Student: The target is a 4a-hydroxytetrahydrobiopterin dehydratase from a Myxococcales bacterium: MLRPPRLDAEVVSAWLATHPGWERDAGPAEGLVRAYSFADFASALAFVVRVGLFAERTDHHPELALRWGLATVRFSTHEPPGLTQLDFDGAEAADAAYRA

The starting design is an 87-residue minibinder: GEEEEEEALRELARAFMKAFIKALLEAAEDSEEDEDDDDDDDDDVIYIDSKDLFPLLSKVFGYPPDKSNREALMDFLEELLRLLPRN

The two are predicted to dock like this:
């Protein structure tokens, strides 16, 4: 299976401009991170499960954090190092899971 | 009727969520033996590596995390999740 190429910084900046709520961070690998608000813990957990199932189908797994009324999703790609289309696709799927 | 069947599925979805919450809390408890001296908000957060999520879901339903039942279980879970409140 071919890995997608690393995206240029200009492409990432343009994408962020059209996806408010997502931010870039500079962890050990560059990531896209967003926090989502919910009415309670069960709603946040259901969202986390939906994102996790998408990740399992696509074999691109985000890091997740879960607390009462909040879920945080962080996508990153280690190989190649840097953000790729998989990170964009994951982020858009998480947004779709939230809006649904 | 259909309303009774739909309510039964919602109850199943709620039961699934309760069982999964219990499994998550047990997994977190098993990995943390000593008490934290710091009173920190980080103790209120569950960190999940999503690679571990599907195996845990499979365990809750008594399925092995392998290819033979993977798609069927994911389809079932997605259907159950559609019955839960969103927002």
């Amino acid at each position: 299976m071919l890995r997608p190429p690393r995206l240029d910084a200009e492409v990432v900046s343009a994408w962020l401009a059209t996806h408010p709520g997502w931010e870039r961070d500079a962890g050990p690998a560059e990531g896209l991170v967003r926090a989502y608000s919910f009415a309670d813990f069960a709603s946040a957990l259901a969202f986390v499960v939906r994102v996790g199932l998408f990740a399992e189908r696509t074999d691109h797994h985000p890091e997740l954090a879960l607390r009462w009324g909040l879920a945080t999703v962080r996508f990153s790609t280690h190989e190649p190092p840097g953000l790729t289309q998989l990170d964009f696709d994951g982020a858009e799927a998480a947004d779709a899971a939230y809006r649904a | 009727g259909e309303e009774e069947e739909e309510e039964a599925l919602r109850e199943l979805a709620r039961a699934f969520m309760k069982a999964f919450i219990k499994a998550l809390l047990e997994a977190a408890e098993d990995s943390e033996e000593d008490e934290d001296d710091d009173d920190d908000d980080d103790d209120d957060v569950i960190y999940i590596d999503s690679k571990d999520l599907f195996p845990l879901l499979s365990k809750v339903f008594g399925y092995p995390p392998d290819k033979s039942n993977r798609e069927a279980l994911m389809d079932f879970l997605e259907e159950l999740l559609r019955l839960l409140p969103r927002n």

How does it sit?

Tutor: All structures and outcomes here are computed from models, with nothing measured. The binder's strand 1 pairs backbone to backbone with target L64 and L66. Its helix 1 covers a hydrophobic patch around target F41, L45 and V49, while helices 3 and 4 reach target L53, E56, R57, H61 and P62. Both chains have an L53, so watch which is which.

Student: What happens with K51A/L77N?

Tutor: This candidate underperforms the start in silico. Binder K51, in helix 3, lies against target H61, and binder L77, in helix 4, against target L53. After the changes, no reliable pose emerges. Shortening the lysine or putting a polar amide beside a leucine could each be costly.

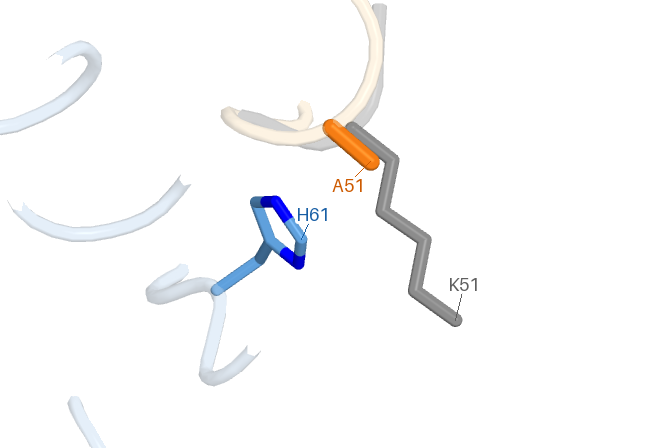
K51A beside target H61, with the old side chain gray, the new one orange and target residues blue. These views use one predicted model apiece and draw its polar contacts as dashes; the text goes by what most predictions agree on, which may be fewer bonds.

Student: And Y47R/K67P/L81V/L83A?

Tutor: Predicted binding is essentially unchanged, so the start remains the running best. In the binder's strand, R47 only grazes target A65, where tyrosine packed. In helix 4, V81 keeps leucine's contacts with target A46, V49 and R50, suggesting a smaller hydrophobic group suffices. Binder positions 67 and 83 have no lasting target contact either way.

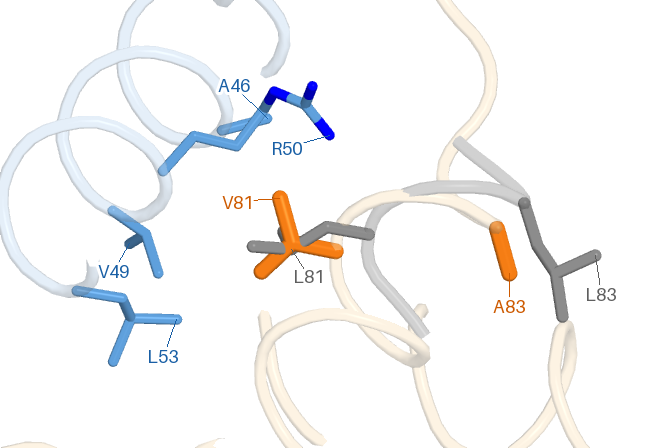
L81V and L83A with target A46, V49, R50 and L53.

Student: How about D44R/Y47S/L53D/M74G?

Tutor: It underperforms badly in silico. Binder L53, in helix 3, normally rests on target V48 and G52, and M74, in helix 4, on target L53, E56 and R57. The model cannot place this candidate with confidence. A charge on a nonpolar surface and a helix-destabilizing glycine are plausible causes, though the loop and strand changes at 44 and 47 may contribute.

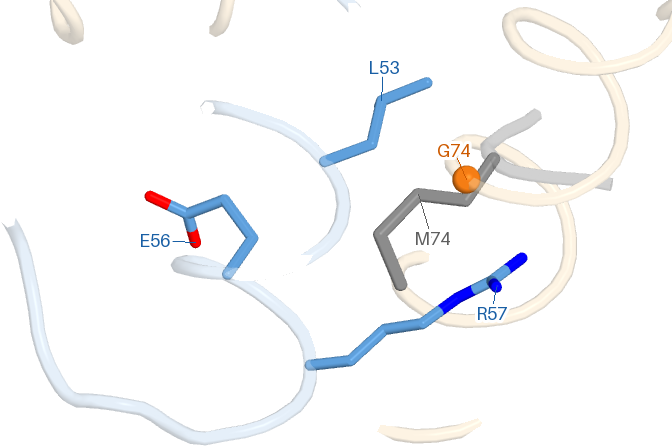
M74G with target L53, E56 and R57.

Student: What does D42R do alone?

Tutor: It makes no real difference in silico and is not kept. This binder loop position has no persistent target contact with either charge, which probably explains the tolerance.

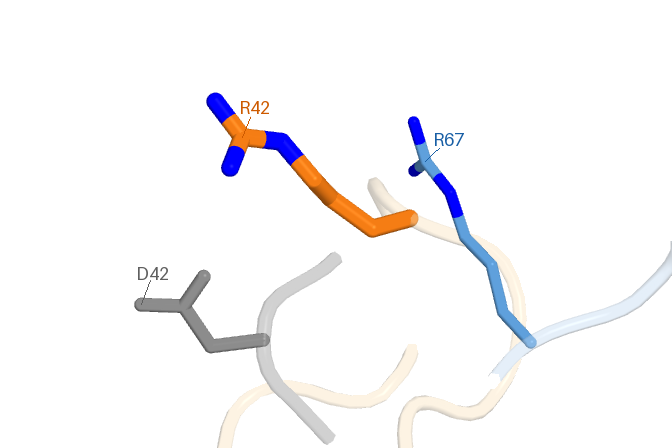
D42R and target R67, with the old binder overlaid on the new pose.

Student: What about F20I/L53Y?

Tutor: The pair is predicted to weaken binding sharply. Binder F20, in helix 1, covers target L45 and V49 in the start, but the candidate has no dependable pose. Isoleucine may cover less of that patch, and tyrosine may be too bulky where binder L53 meets target V48 and G52.

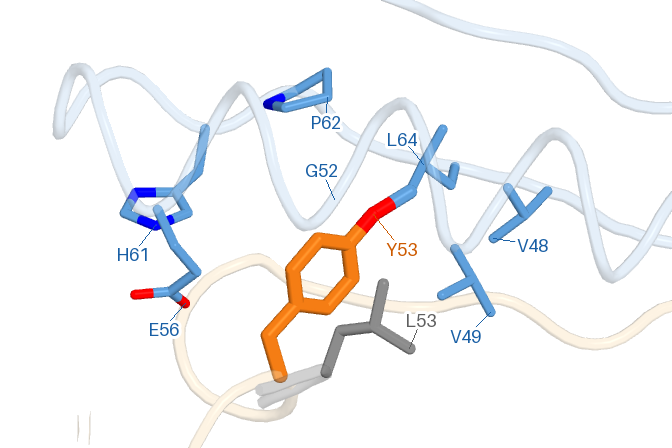
Binder L53Y among target V48, V49, G52, E56, H61, P62 and L64.

Student: And L53S/E71L?

Tutor: That falls far short of the running best in silico, and its placement is uncertain. Serine offers little of leucine's nonpolar surface to target V48 and G52. In the binder's helix 4, L71 cannot make the salt bridge that E71 forms with target R57. Either loss could matter.

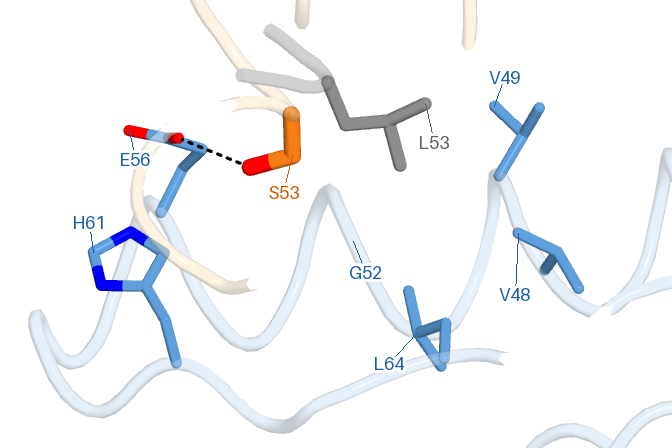
Binder L53S among target V48, V49, G52, E56, H61 and L64.

Student: How does S50W/N87Y fare?

Tutor: It is predicted to weaken binding greatly. Binder S50, in helix 3, nestles against target H61, P62 and L64 and hydrogen-bonds to the P62 backbone, while the terminal N87 merely brushes the target. No trustworthy pose remains, and tryptophan crowding that close approach is the likelier reason.

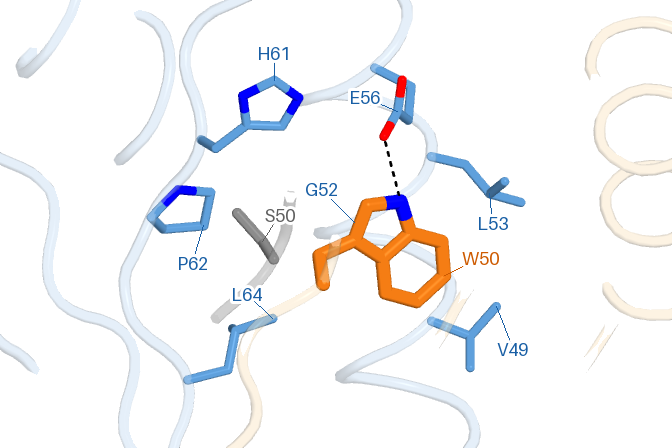
S50W with target V49, G52, L53, E56, H61, P62 and L64.

Student: And S50A/L57M?

Tutor: This candidate outperforms the start by a wide margin in silico and becomes the running best. Binder A50 gives up serine's side-chain hydrogen bond and its contact with target L64, but keeps H61, P62 and the backbone bond to P62. Further along helix 3, M57 reaches target G52 and L53 as well as V49, which leucine already touched. Binder I46 and I48 also gain packing on target L66. A compact alanine and a flexible methionine may seat the helix better, though their shares cannot be separated.

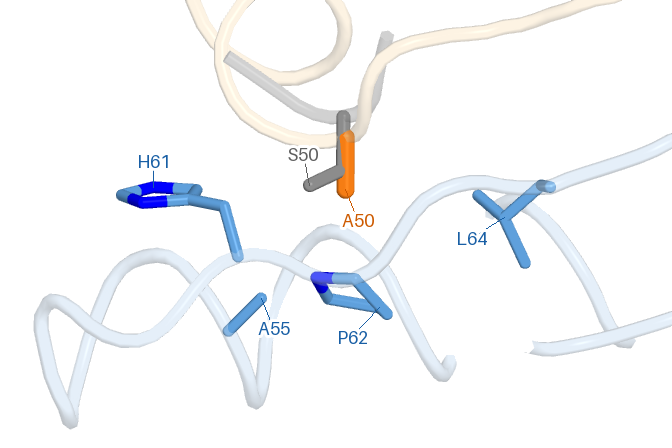
S50A with target A55, H61, P62 and L64.

Student: What does D44S/I48Y/F54M/R86Q do on that background?

Tutor: It underperforms in silico. In the binder's strand, Y48 keeps the backbone bond to target L64 but trades L66 packing for V48. In helix 3, M54 keeps target E56 and loses target L53. Near the binder's end, Q86 loses arginine's hydrogen bond to the target A100 backbone, while position 44 stays peripheral. Several lost contacts may add up.

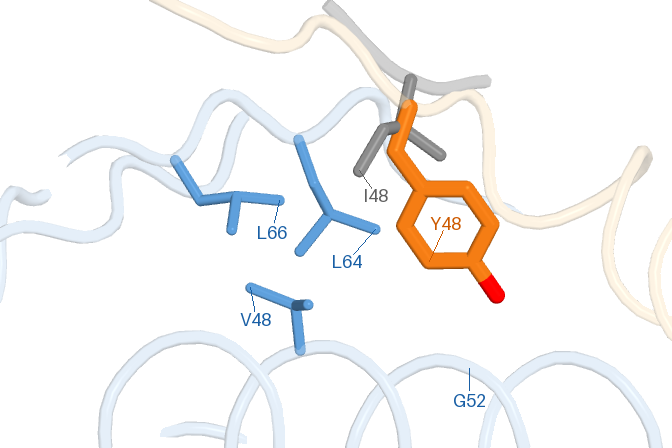
I48Y with target V48, G52, L64 and L66.

Student: And F54R alone?

Tutor: That is predicted to weaken binding severely. Binder F54 lies across target L53 and E56, and with arginine the pose becomes unreliable. Pairing with the glutamate might look attractive, but this site seems to prefer a ring's broad nonpolar face.

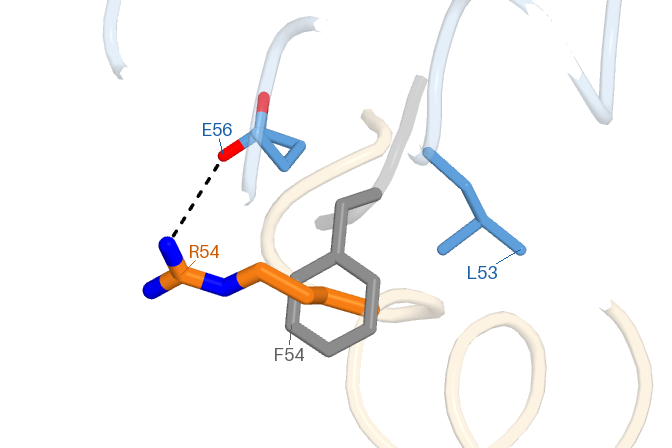
F54R with target L53 and E56.

Student: What comes of F20V/D75F?

Tutor: The running best outperforms it in silico. Binder V20 still touches target L45 but no longer reaches V49. In helix 4, F75 only skims target R57, where aspartate made a salt bridge. Binder L53 and M57 also lose target G52, so looser hydrophobic packing may matter alongside the lost polar contact.

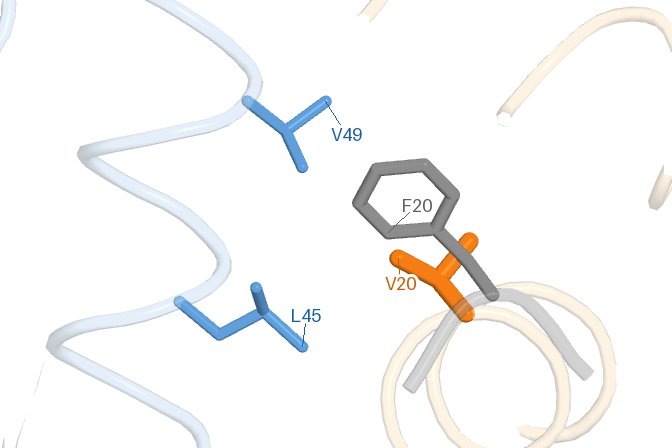
F20V with target L45 and V49.

Student: And L77E/R86E?

Tutor: It underperforms heavily in silico, with no convincing pose. Binder R86 sits near the like-charged target R50, so reversing its charge looks sensible, but it also packs there and bonds to target A100. Meanwhile, binder E77 brings a charge to where leucine meets target L53, which could outweigh any electrostatic gain.

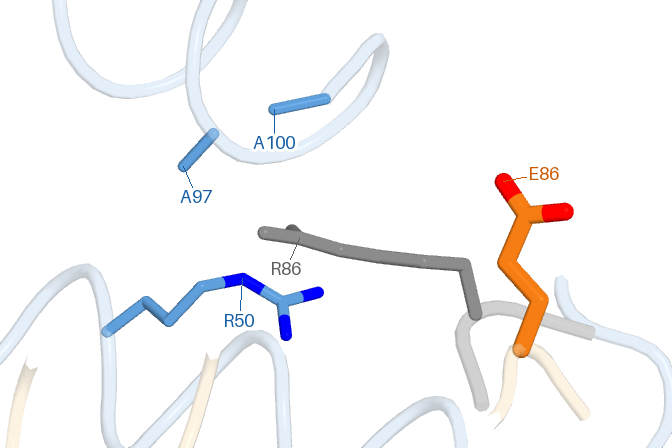
R86E, overlaid on the earlier pose, with target R50, A97 and A100.

Student: How about D44K/K51D/L53Q/R86L?

Tutor: The set is predicted to weaken binding drastically, and the model finds no firm placement. Binder position 44 is peripheral, but D51 shortens the side chain that lies on target H61, Q53 brings polarity to target V48 and G52, and L86 cannot make arginine's bond to target A100. Every replacement of binder L53 so far accompanies a large drop, though always alongside other changes.

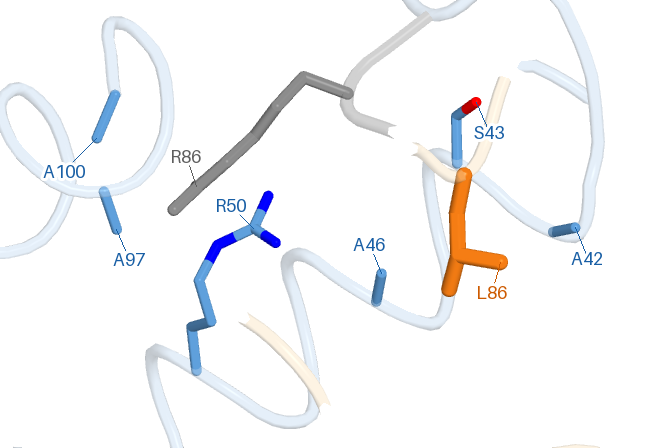
R86L, overlaid on the earlier pose, with target A42, S43, A46, R50, A97 and A100.

Student: What about V45Y/I46R?

Tutor: It underperforms in silico. Binder Y45, just before the strand, adds target L70 to valine's contacts with A65 and R67. Binder R46 retains the backbone bond to target L66 but loses isoleucine's packing on F41 and L66. Strand pairing apparently benefits from hydrophobic side chains beside it.

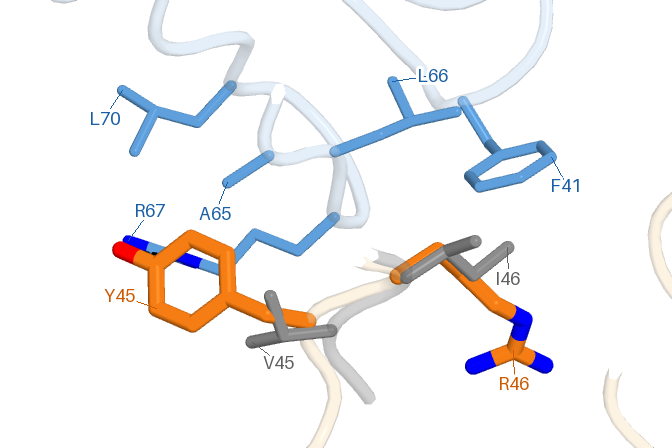
V45Y and I46R with target F41, A65, L66, R67 and L70.

Student: And A50L/L81M?

Tutor: A large loss of binding is predicted, and the pose is in doubt. Binder A50 sits close against target H61 and P62, while L81 lies on target V49 and R50. Methionine at 81 is a conservative change, so the stronger suspect is leucine at 50, echoing the tryptophan candidate.

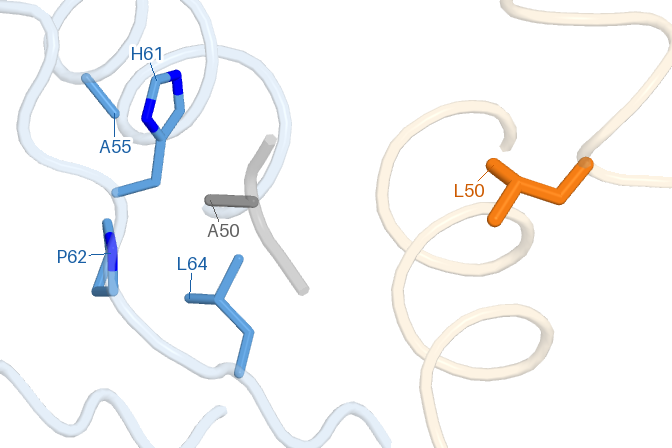
A50L, overlaid on the earlier pose, with target A55, H61, P62 and L64.

Student: What does I21L do?

Tutor: It is predicted to strengthen binding and is carried forward. In the binder's helix 1, both residues pack on target F41 and L45, and binder I46 actually loses F41, so the contacts don't explain the gain. Leucine may fit better or favor the helix more.

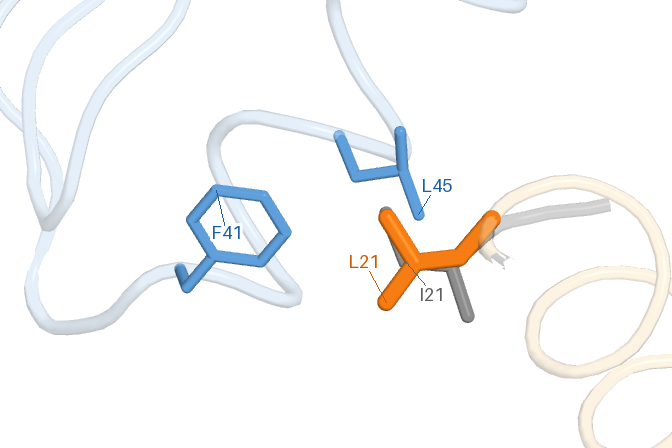
I21L with target F41 and L45.

Student: And K51R/M74I/D75N/L77I?

Tutor: It outperforms the running best in silico and takes its place. Binder R51 stays on target H61, I74 on target L53, E56 and R57, and I77 on target L53. Binder N75 replaces the salt bridge to target R57 with a hydrogen bond. Elsewhere, binder F16 gains target V49, and binder R86 no longer sits close to the like charge of target R50. The fit seems refined, but no single change can take the credit.

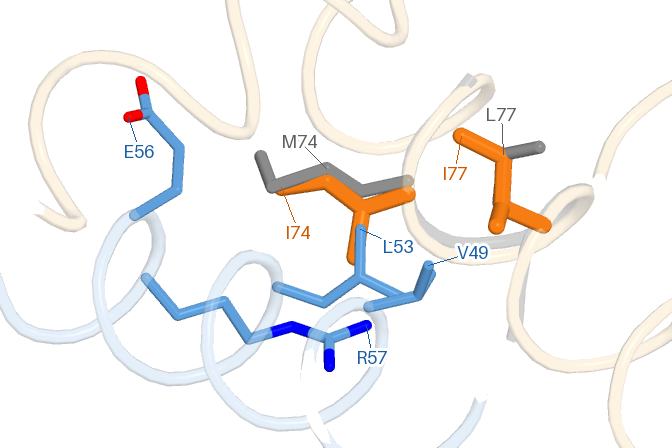
M74I and L77I with target V49, L53, E56 and R57.

Student: How does F54Y compare?

Tutor: The two are about level in silico, so the running best stands. Binder Y54 keeps target E56, though it loses target L53. Preserving the ring may be why it is tolerated where arginine is not.

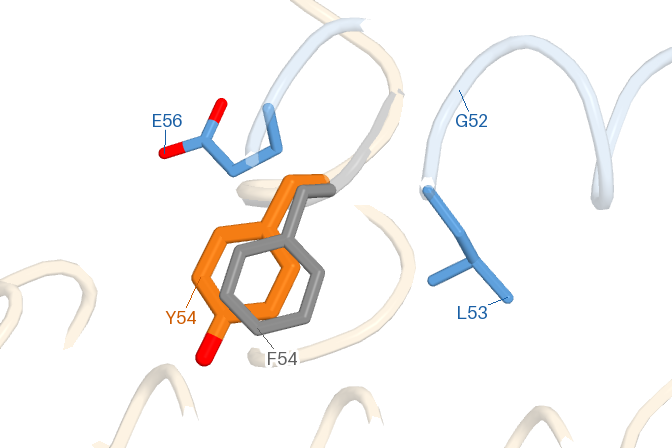
F54Y with target G52, L53 and E56.

Student: Which design is best overall?

Tutor: The one carrying I21L/S50A/K51R/L57M/M74I/D75N/L77I, which far outperforms the start in silico and has a confidently predicted interface: GEEEEEEALRELARAFMKAFLKALLEAAEDSEEDEDDDDDDDDDVIYIDARDLFPLMSKVFGYPPDKSNREALINFIEELLRLLPRN

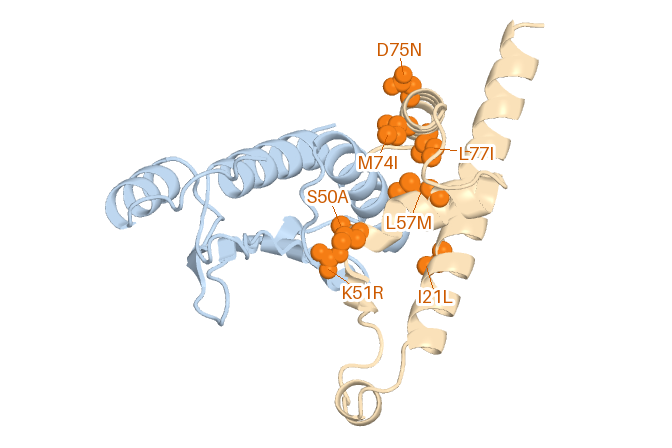
The whole final complex, target pale blue and binder pale orange, with side chains that differ from the start as orange spheres.

Student: So what does this target want from a binder?

Tutor: The predictions favor hydrophobic cover along the target helix from F41 to L53, supplied by binder F16, M17, F20, L21, L53, M57, I74, I77 and L81. They also favor strand pairing with target L64 and L66, supported by binder I46 and I48. Binder position 50 does best small, against target H61 and P62, with a long basic residue at 51 and an aromatic ring at 54. At the polar edge, binder R70 pairs with target E56, while binder E71, N75 and E78 engage target R57.

The predictions argue against bulk at binder 50, shrinking F20, replacing binder L53, putting polar residues at 77, and arginine at 46 or 54. Of those, only F54R appears in isolation, so the rest are inferences from combined changes.